The target is the tRNA threonylcarbamoyladenosine biosynthesis protein TsaE from Eubacteriales.

Target sequence: MEIPFTVITNTVQETEQIGSTLADTLLENSRLPRFIALYGDLGVGKTAFVRGFTQKIAPRTGVRSPTFTLVNEYRGGIIPVFHFDMYRITGEDDLYSIGFDDYLATNAFCLAEWCENIPFAVPDRHLSVIIRKSDSARPDQRFIEITVHPDGKGDAGTC

Starting nanobody, numbered sequentially along the chain: QVQLVESGGGLVQAGGSLRLSCAASGFPSEIYHMGWYRQAPGKQRELVAAIYEDETENYADFVEGRFTISRGNAKNTVYLQMNSLSVEDTAVYYCATLEFTPPSGAKIYWGQGTQVTVSS

The two are predicted to dock like this:
């Protein structure tokens, strides 16, 4: 997968596959960030994306959104995966209470749903995954955009 | 040049024990996570045990308390003590390690594997 990346998926399984392909890409390219910020409305497929990603890293792991725990840890492989749901986060104190900085300091993959709620806490270096619904005629179709931040193409060349 | 060297495999009778060793060398940065995977013929490679940088240990359910992962005095060495071996433990065992490359990259390295054969 070459980033920036855009794709249309037509099933939940295709969305899971995009997550798996991103995991493969990160395992092959050590220069890409380990924090993945997920954006999109309720039901767009953020957890399905996390499931596909996590199945590549930690097969047979039961992935579900950590609605009340705020974080799930998946340790079924050599690389831990930390899965956050920021839907209920209202400010920095909520993040402090779950030890968010300690998770970021751990050598692991971090996938955070609802990063719309934590713009102040998303690391400078991260991948952004935006998932949007198509129109009502194709209820299972999704548009997925993956970008790296900061963008390495910021310099317009030699001066 | 990055290398993982496994040792300690071999033939053992059921109920016996083996100790696998893995030494990592040539890494330009610190090694944070190490572990053991295994693959039997016709089966998928599966995690056996991992030891993380915080010294937390993780074991596959099939281990059932029979194996112990540990890290050597040098952080680049990992051991797998395997007790009460059964025929179903027959597989090639692979050492794996994770290197985190600044500014936040990760890469998995695999050894060549060591054969463990358990006879009844």
């Amino acid at each position: 997968m070459e980033i920036p990346f855009t794709v249309i998926t037509n099933t939940v399984q295709e969305t899971e596959q995009i997550g798996s392909t991103l995991a493969d890409t990160l395992l092959e390219n050590s220069r890409l960030p380990r924090f993945i910020a997920l954006y999109g409305d309720l039901g767009v497929g953020k957890t399905a994306f996390v499931r596909g990603f996590t199945q590549k890293i930690a097969p047979r792991t039961g992935v579900r959104s950590p609605t009340f725990t705020l974080v799930n840890e998946y340790r079924g492989g050599i690389i831990p995966v930390f899965h956050f749901d920021m839907y209920r986060i209202t400010g920095e104190d909520d993040l402090y209470s779950i030890g968010f900085d300690d998770y970021l300091a751990t050598n692991a993959f971090c996938l955070a749903e609802w990063c719309e709620n934590i713009p102040f806490a998303v690391p400078d270096r991260h991948l952004s995954v935006i998932i949007r619904k198509s129109d009502s005629a194709r209820p299972d179709q999704r548009f997925i955009e993956i970008t790296v931040h900061p963008d390495g193409k910021g310099d317009a060349g030699t001066c | 040049q990055v290398q993982l060297v496994e040792s300690g495999g071999g033939l053992v009778q059921a109920g016996g024990s083996l100790r696998l060793s893995c030494a990592a060398s040539g890494f330009p940065s610190e090694i944070y996570h190490m572990g053991w995977y295994r693959q039997a013929p016709g089966k998928q490679r599966e995690l056996v045990a991992a030891i993380y940088e915080d010294e937390t240990e993780n074991y596959a359910d099939f281990v059932e308390g029979r194996f112990t992962i540990s890290r050597g005095n040098a952080k680049n060495t990992v051991y797998l003590q395997m007790n009460s071996l059964s025929v179903e433990d027959t597989a090639v065992y692979y050492c794996a390690t994770l290197e985190f490359t600044p500014p936040s990259g990760a890469k998995i390295y695999w050894g060549q594997g060591t054969q463990v054969t358990v006879s009844s």

All structures and outcomes here are computed predictions, and none has been confirmed by experiment.

## Design 1: H33L, S104T and G105I

The starting nanobody is our first reference. Its H33, in CDR1, rests against target I78 and P80 and hydrogen-bonds to the backbone of N107. In CDR3, the backbones of S104 and G105 hydrogen-bond to target R34 and S30, respectively.

With all three replaced, predicted affinity falls far below the reference. No reliable binding pose emerges, and the loss cannot be assigned to one replacement.

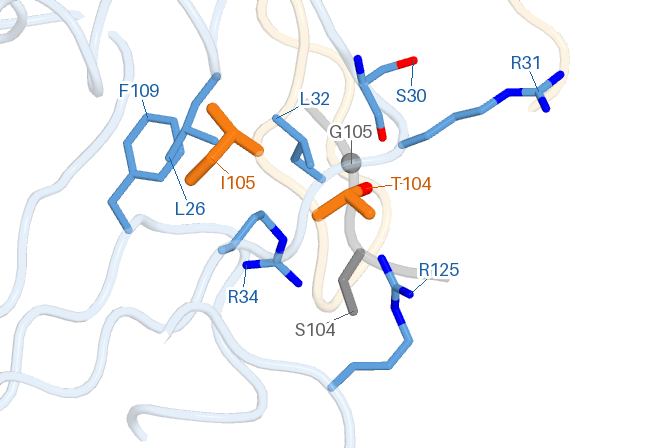
G105I and S104T laid onto the reference pose, with old side chains gray, new ones orange, and target residues, including S30 and R34, blue. Only one of the repeated predictions is pictured each time, with dashes for its possible hydrogen bonds; a bond that most other predictions lack is treated as absent in the text.

## Design 2: Y52K

In CDR2, Y52 lies against target R75, I78 and P80 and hydrogen-bonds to the backbones of R75 and G77.

Predicted affinity for the Y52K variant drops sharply. The binder cannot be placed with confidence. Lysine probably lacks the broad face needed to cover this loop, and it brings a positive charge near target R75.

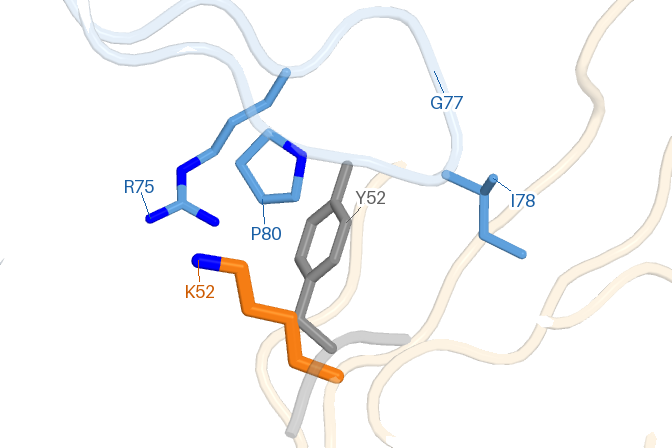
Y52K laid onto the reference pose beside target R75, G77, I78 and P80.

## Design 3: S29F and Y52R

S29, in CDR1, has no consistent target contact, while Y52 covers the target loop from R75 to P80.

Given S29F and Y52R, the binder is expected to bind far worse. Its pose is uncertain. Arginine may share lysine's drawbacks, although S29F could also contribute.

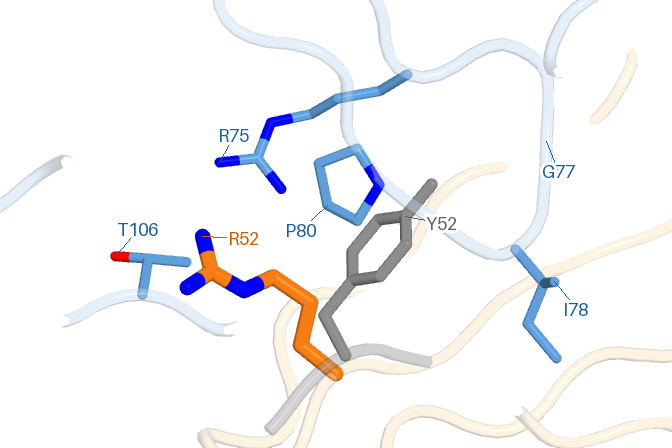
Y52R laid onto the reference pose near target R75, I78 and P80.

## Design 4: S104R

Binder S104 hydrogen-bonds to target R34 through its own backbone.

Were the binder to take on S104R, the predicted result would be little change in binding, so the reference keeps serine. The hydrogen bond survives, plausibly because it needs no particular side chain. The arginine sits near the like charge of target R34, and framework L47 gains contact with target G76.

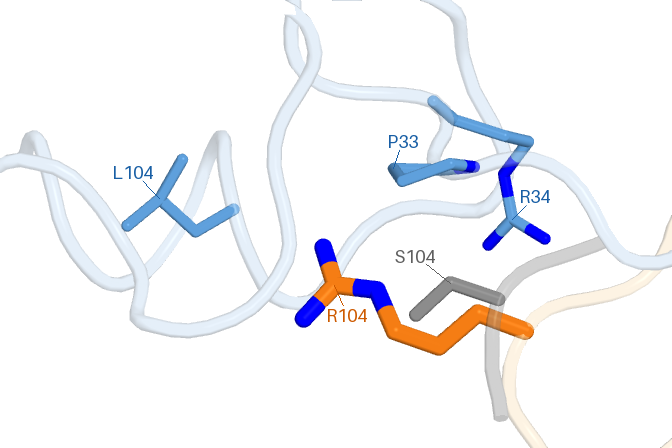
S104R beside target P33 and R34.

## Design 5: Y52V

This replacement puts a small, branched side chain where the binder's tyrosine meets target R75, G77, I78 and P80.

Y52V greatly reduces modelled binding. No dependable pose remains. Because valine is uncharged, repulsion alone cannot explain the losses at this position, and the missing aromatic ring is the likelier common cause.

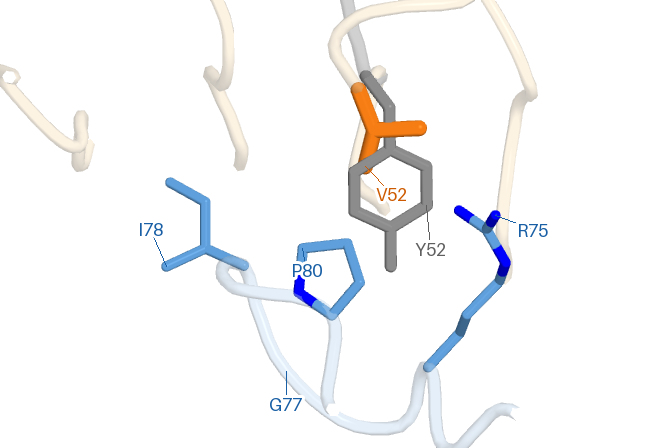
Y52V laid onto the reference pose beside target R75, G77, I78 and P80.

## Design 6: L98H

L98, near the base of CDR3, touches target I79.

With L98H, predicted affinity rises, and this design becomes the reference. Histidine keeps that contact, while binder A50 now meets target I78 and binder S104 hydrogen-bonds to the backbone of target R31. The compact ring may let neighbouring loops settle more closely.

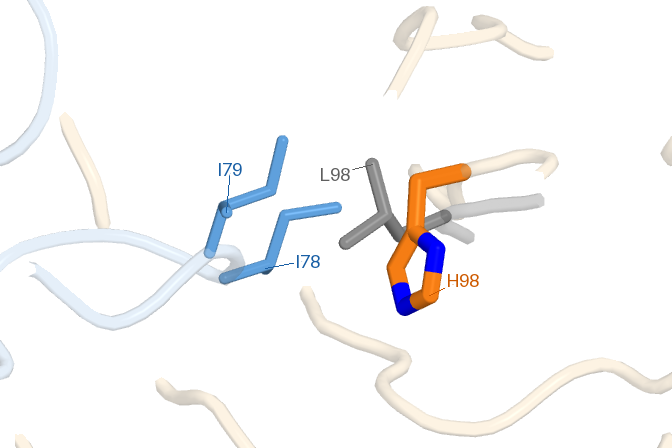
L98H beside target I78 and I79.

## Design 7: Y32K and A106I

In CDR1, Y32 rests on target N107. In CDR3, A106 only grazes target L26, L27, I79 and F109.

Predicted affinity for this pair goes down steeply. K32 hardly reaches target N107, whereas I106 presses against target R34, I79, A108 and F109. Binder S104 trades its contacts with target R31 for a backbone bond with R34. Either lost aromatic packing or a CDR3 displaced by added bulk could be responsible.

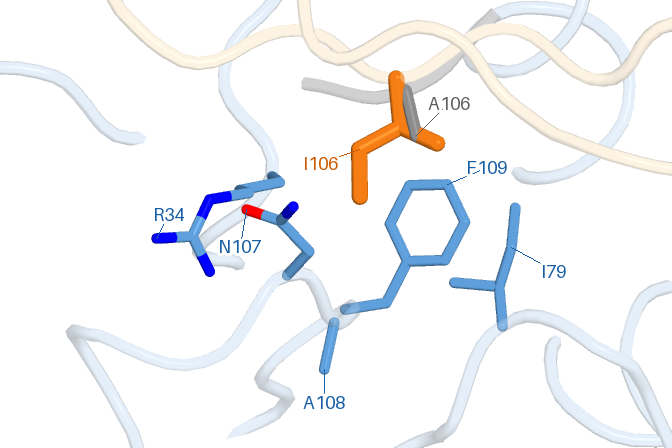
A106I among target R34, I79, A108 and F109.

## Design 8: E53L and P103Y

E53, in CDR2, hydrogen-bonds to target N107, and P103, in CDR3, leans on target R125.

If given E53L and P103Y, the binder is predicted to bind much worse. There is no trustworthy pose to explain why. Leucine cannot form the side-chain hydrogen bond, and removing proline may loosen CDR3, but the two effects are not separated.

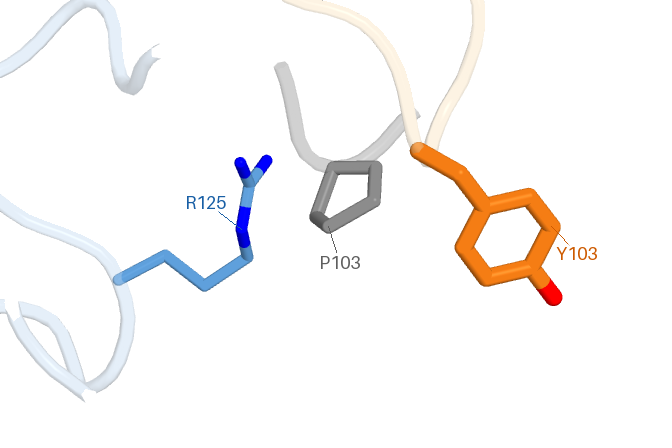
P103Y beside target R125.

## Design 9: H33Y and I108F

Binder H33 contacts target I78, P80 and N107. I108, in CDR3, lies against target L27 and I78 and shares a backbone hydrogen bond with L27.

Taking on both replacements would bring a large predicted loss of binding. The complex has no well-defined arrangement, perhaps because one or both larger rings crowd the surface around target I78.

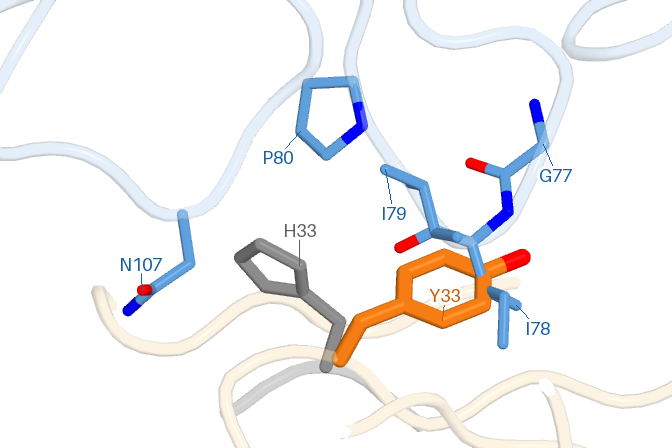
H33Y laid onto the reference pose near target I78, P80 and N107.

## Design 10: M34A and S104D

M34, in CDR1, only brushes target I78. In the current reference, binder S104 touches target R31 and hydrogen-bonds to R125 and the backbones of S30 and R31.

Together these replacements improve computed binding, and both join L98H in the reference. A34 remains peripheral, while D104 lies against target R31 and L32 and forms a salt bridge with R125. A short polar side chain seems to fit well here, though M34A may share the credit.

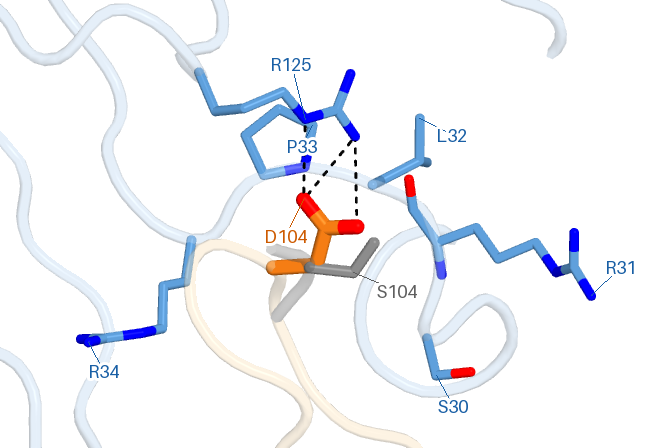
S104D beside target R31, L32 and R125.

## Design 11: E53S, D104R and G105L

Binder E53 hydrogen-bonds to target N107, D104 pairs with target R125, and G105 shares a backbone hydrogen bond with target L32.

With these three replacements, predicted affinity decreases greatly. S53 has no stable partner, R104 and L105 merely skim the target, and binder P103 and I108 lose their packing on target R125 and backbone bond with target L27, respectively. Charge reversal or bulk in place of glycine may lift CDR3 away, and E53S may add to the loss.

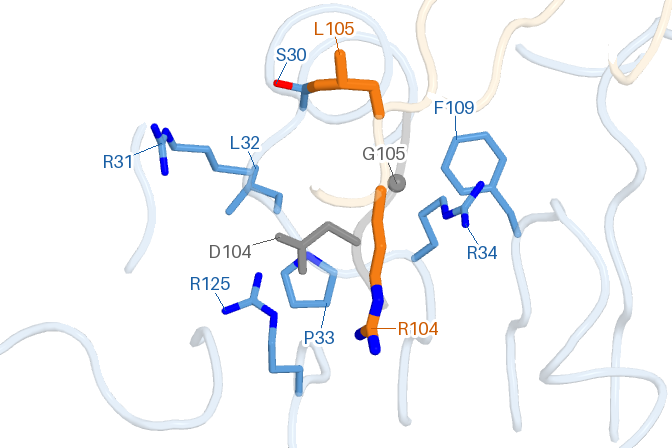
D104R and G105L near target S30, L32, R34 and R125.

## Design 12: Y52F, N58R and H98P

Binder Y52 packs against the target's R75 loop, and both it and N58, also in CDR2, hydrogen-bond to that loop's backbone. Binder H98 touches target I79.

Predicted affinity goes up, and all three replacements enter the reference. F52 covers target R75, G77, I78 and P80, suggesting that the ring matters more than the hydroxyl. R58 lies against target R75 despite their like charges, and P98 reaches both target I78 and I79.

Nearby, binder D54 gains a salt bridge with target R75 and binder E53 a bond to the backbone of target N107, while binder H33 loses contact with target I78. No single replacement can be credited.

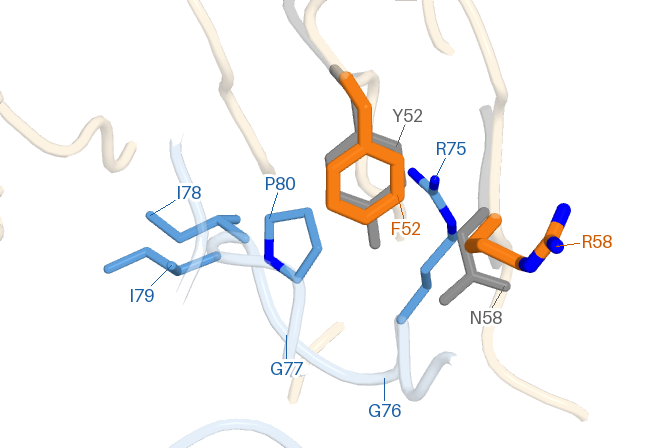
Y52F and N58R beside target R75, G77, I78 and P80.

## Design 13: H33M

Binder H33 now touches target P80 and still hydrogen-bonds to the backbone of N107.

Given H33M, the binder is expected to bind far worse. No convincing pose is found. Methionine offers neither a flat ring nor a side-chain hydrogen-bond donor, so histidine's combination of size and polarity probably matters. Designs 1 and 9 are consistent with this.

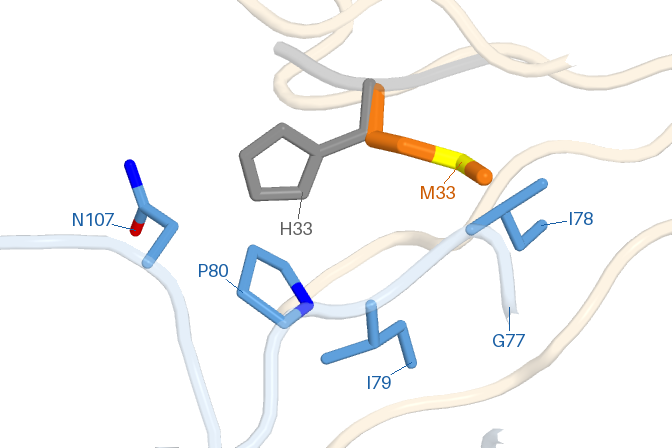
H33M laid onto the reference pose near target I78, P80 and N107.

## Design 14: P98M

Binder P98 sits against target I78 and I79.

Were it replaced by methionine, the modelled result would be a large loss of binding. M98 touches target I79 and N107 but not I78, and binder F52 loses contact with target G77. Since histidine also outranks leucine here, the position may favor compact rings over flexible chains.

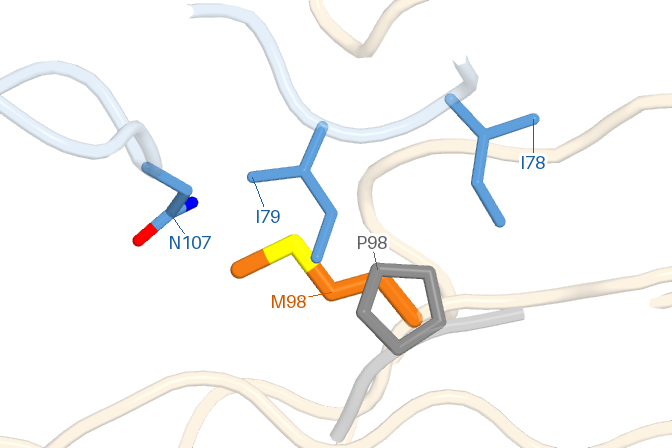
P98M beside target I78, I79 and N107.

## Design 15: Y32F and D104N

Binder Y32 rests on target N107. Binder D104 contacts target R31, L32 and R34 and forms the salt bridge with R125.

This pair does essentially nothing to predicted binding, so the reference stands. F32 keeps the contact with target N107, while N104 lies along target S30 to L32 and hydrogen-bonds to R125 and the backbone of R31. Neutral hydrogen bonds can apparently stand in for the salt bridge, unless the two replacements offset each other.

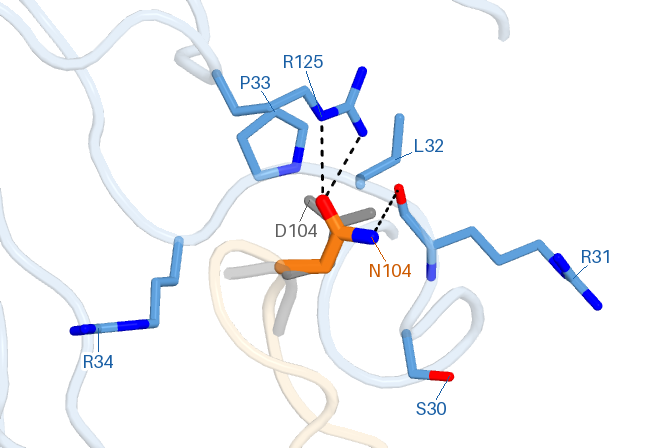
D104N beside target S30, R31, L32 and R125.

## What the predictions favor

Design 12 is the best overall. It carries M34A, Y52F, N58R, L98P and S104D relative to the start, with far better predicted binding and a confidently modelled interface.

Final sequence: QVQLVESGGGLVQAGGSLRLSCAASGFPSEIYHAGWYRQAPGKQRELVAAIFEDETERYADFVEGRFTISRGNAKNTVYLQMNSLSVEDTAVYYCATPEFTPPDGAKIYWGQGTQVTVSS

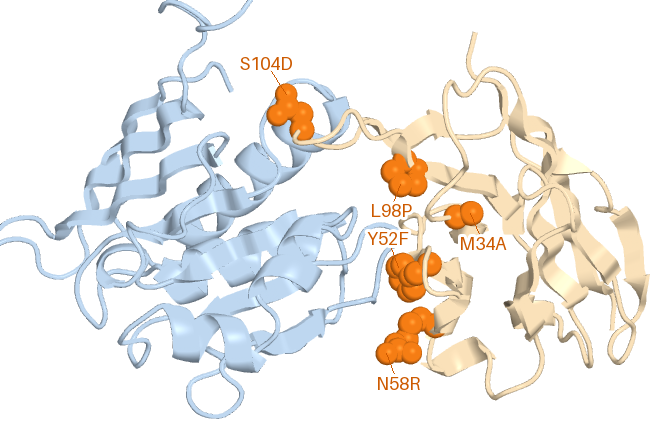
The final complex, with the target pale blue, the binder pale orange, and side chains that differ from the start as orange spheres.

Against the target loop from R75 to P80, the predictions favor an aromatic ring at binder position 52 and a compact ring at 98, supported by Y37, A50 and I108 around target I78 and by D54 opposite target R75. Around target N107, they favor keeping histidine at binder position 33, with aromatic residues at 32 and 100 and glutamate at 53. Near target L32 and R125, they favor a short polar residue at 104, such as aspartate or asparagine, flanked by P103 and G105.

The clearest replacements to avoid are lysine or valine at 52 and methionine at 33 or 98. Added bulk at 103, 105, 106 or 108 also accompanies large predicted losses, though each is tried only alongside other replacements.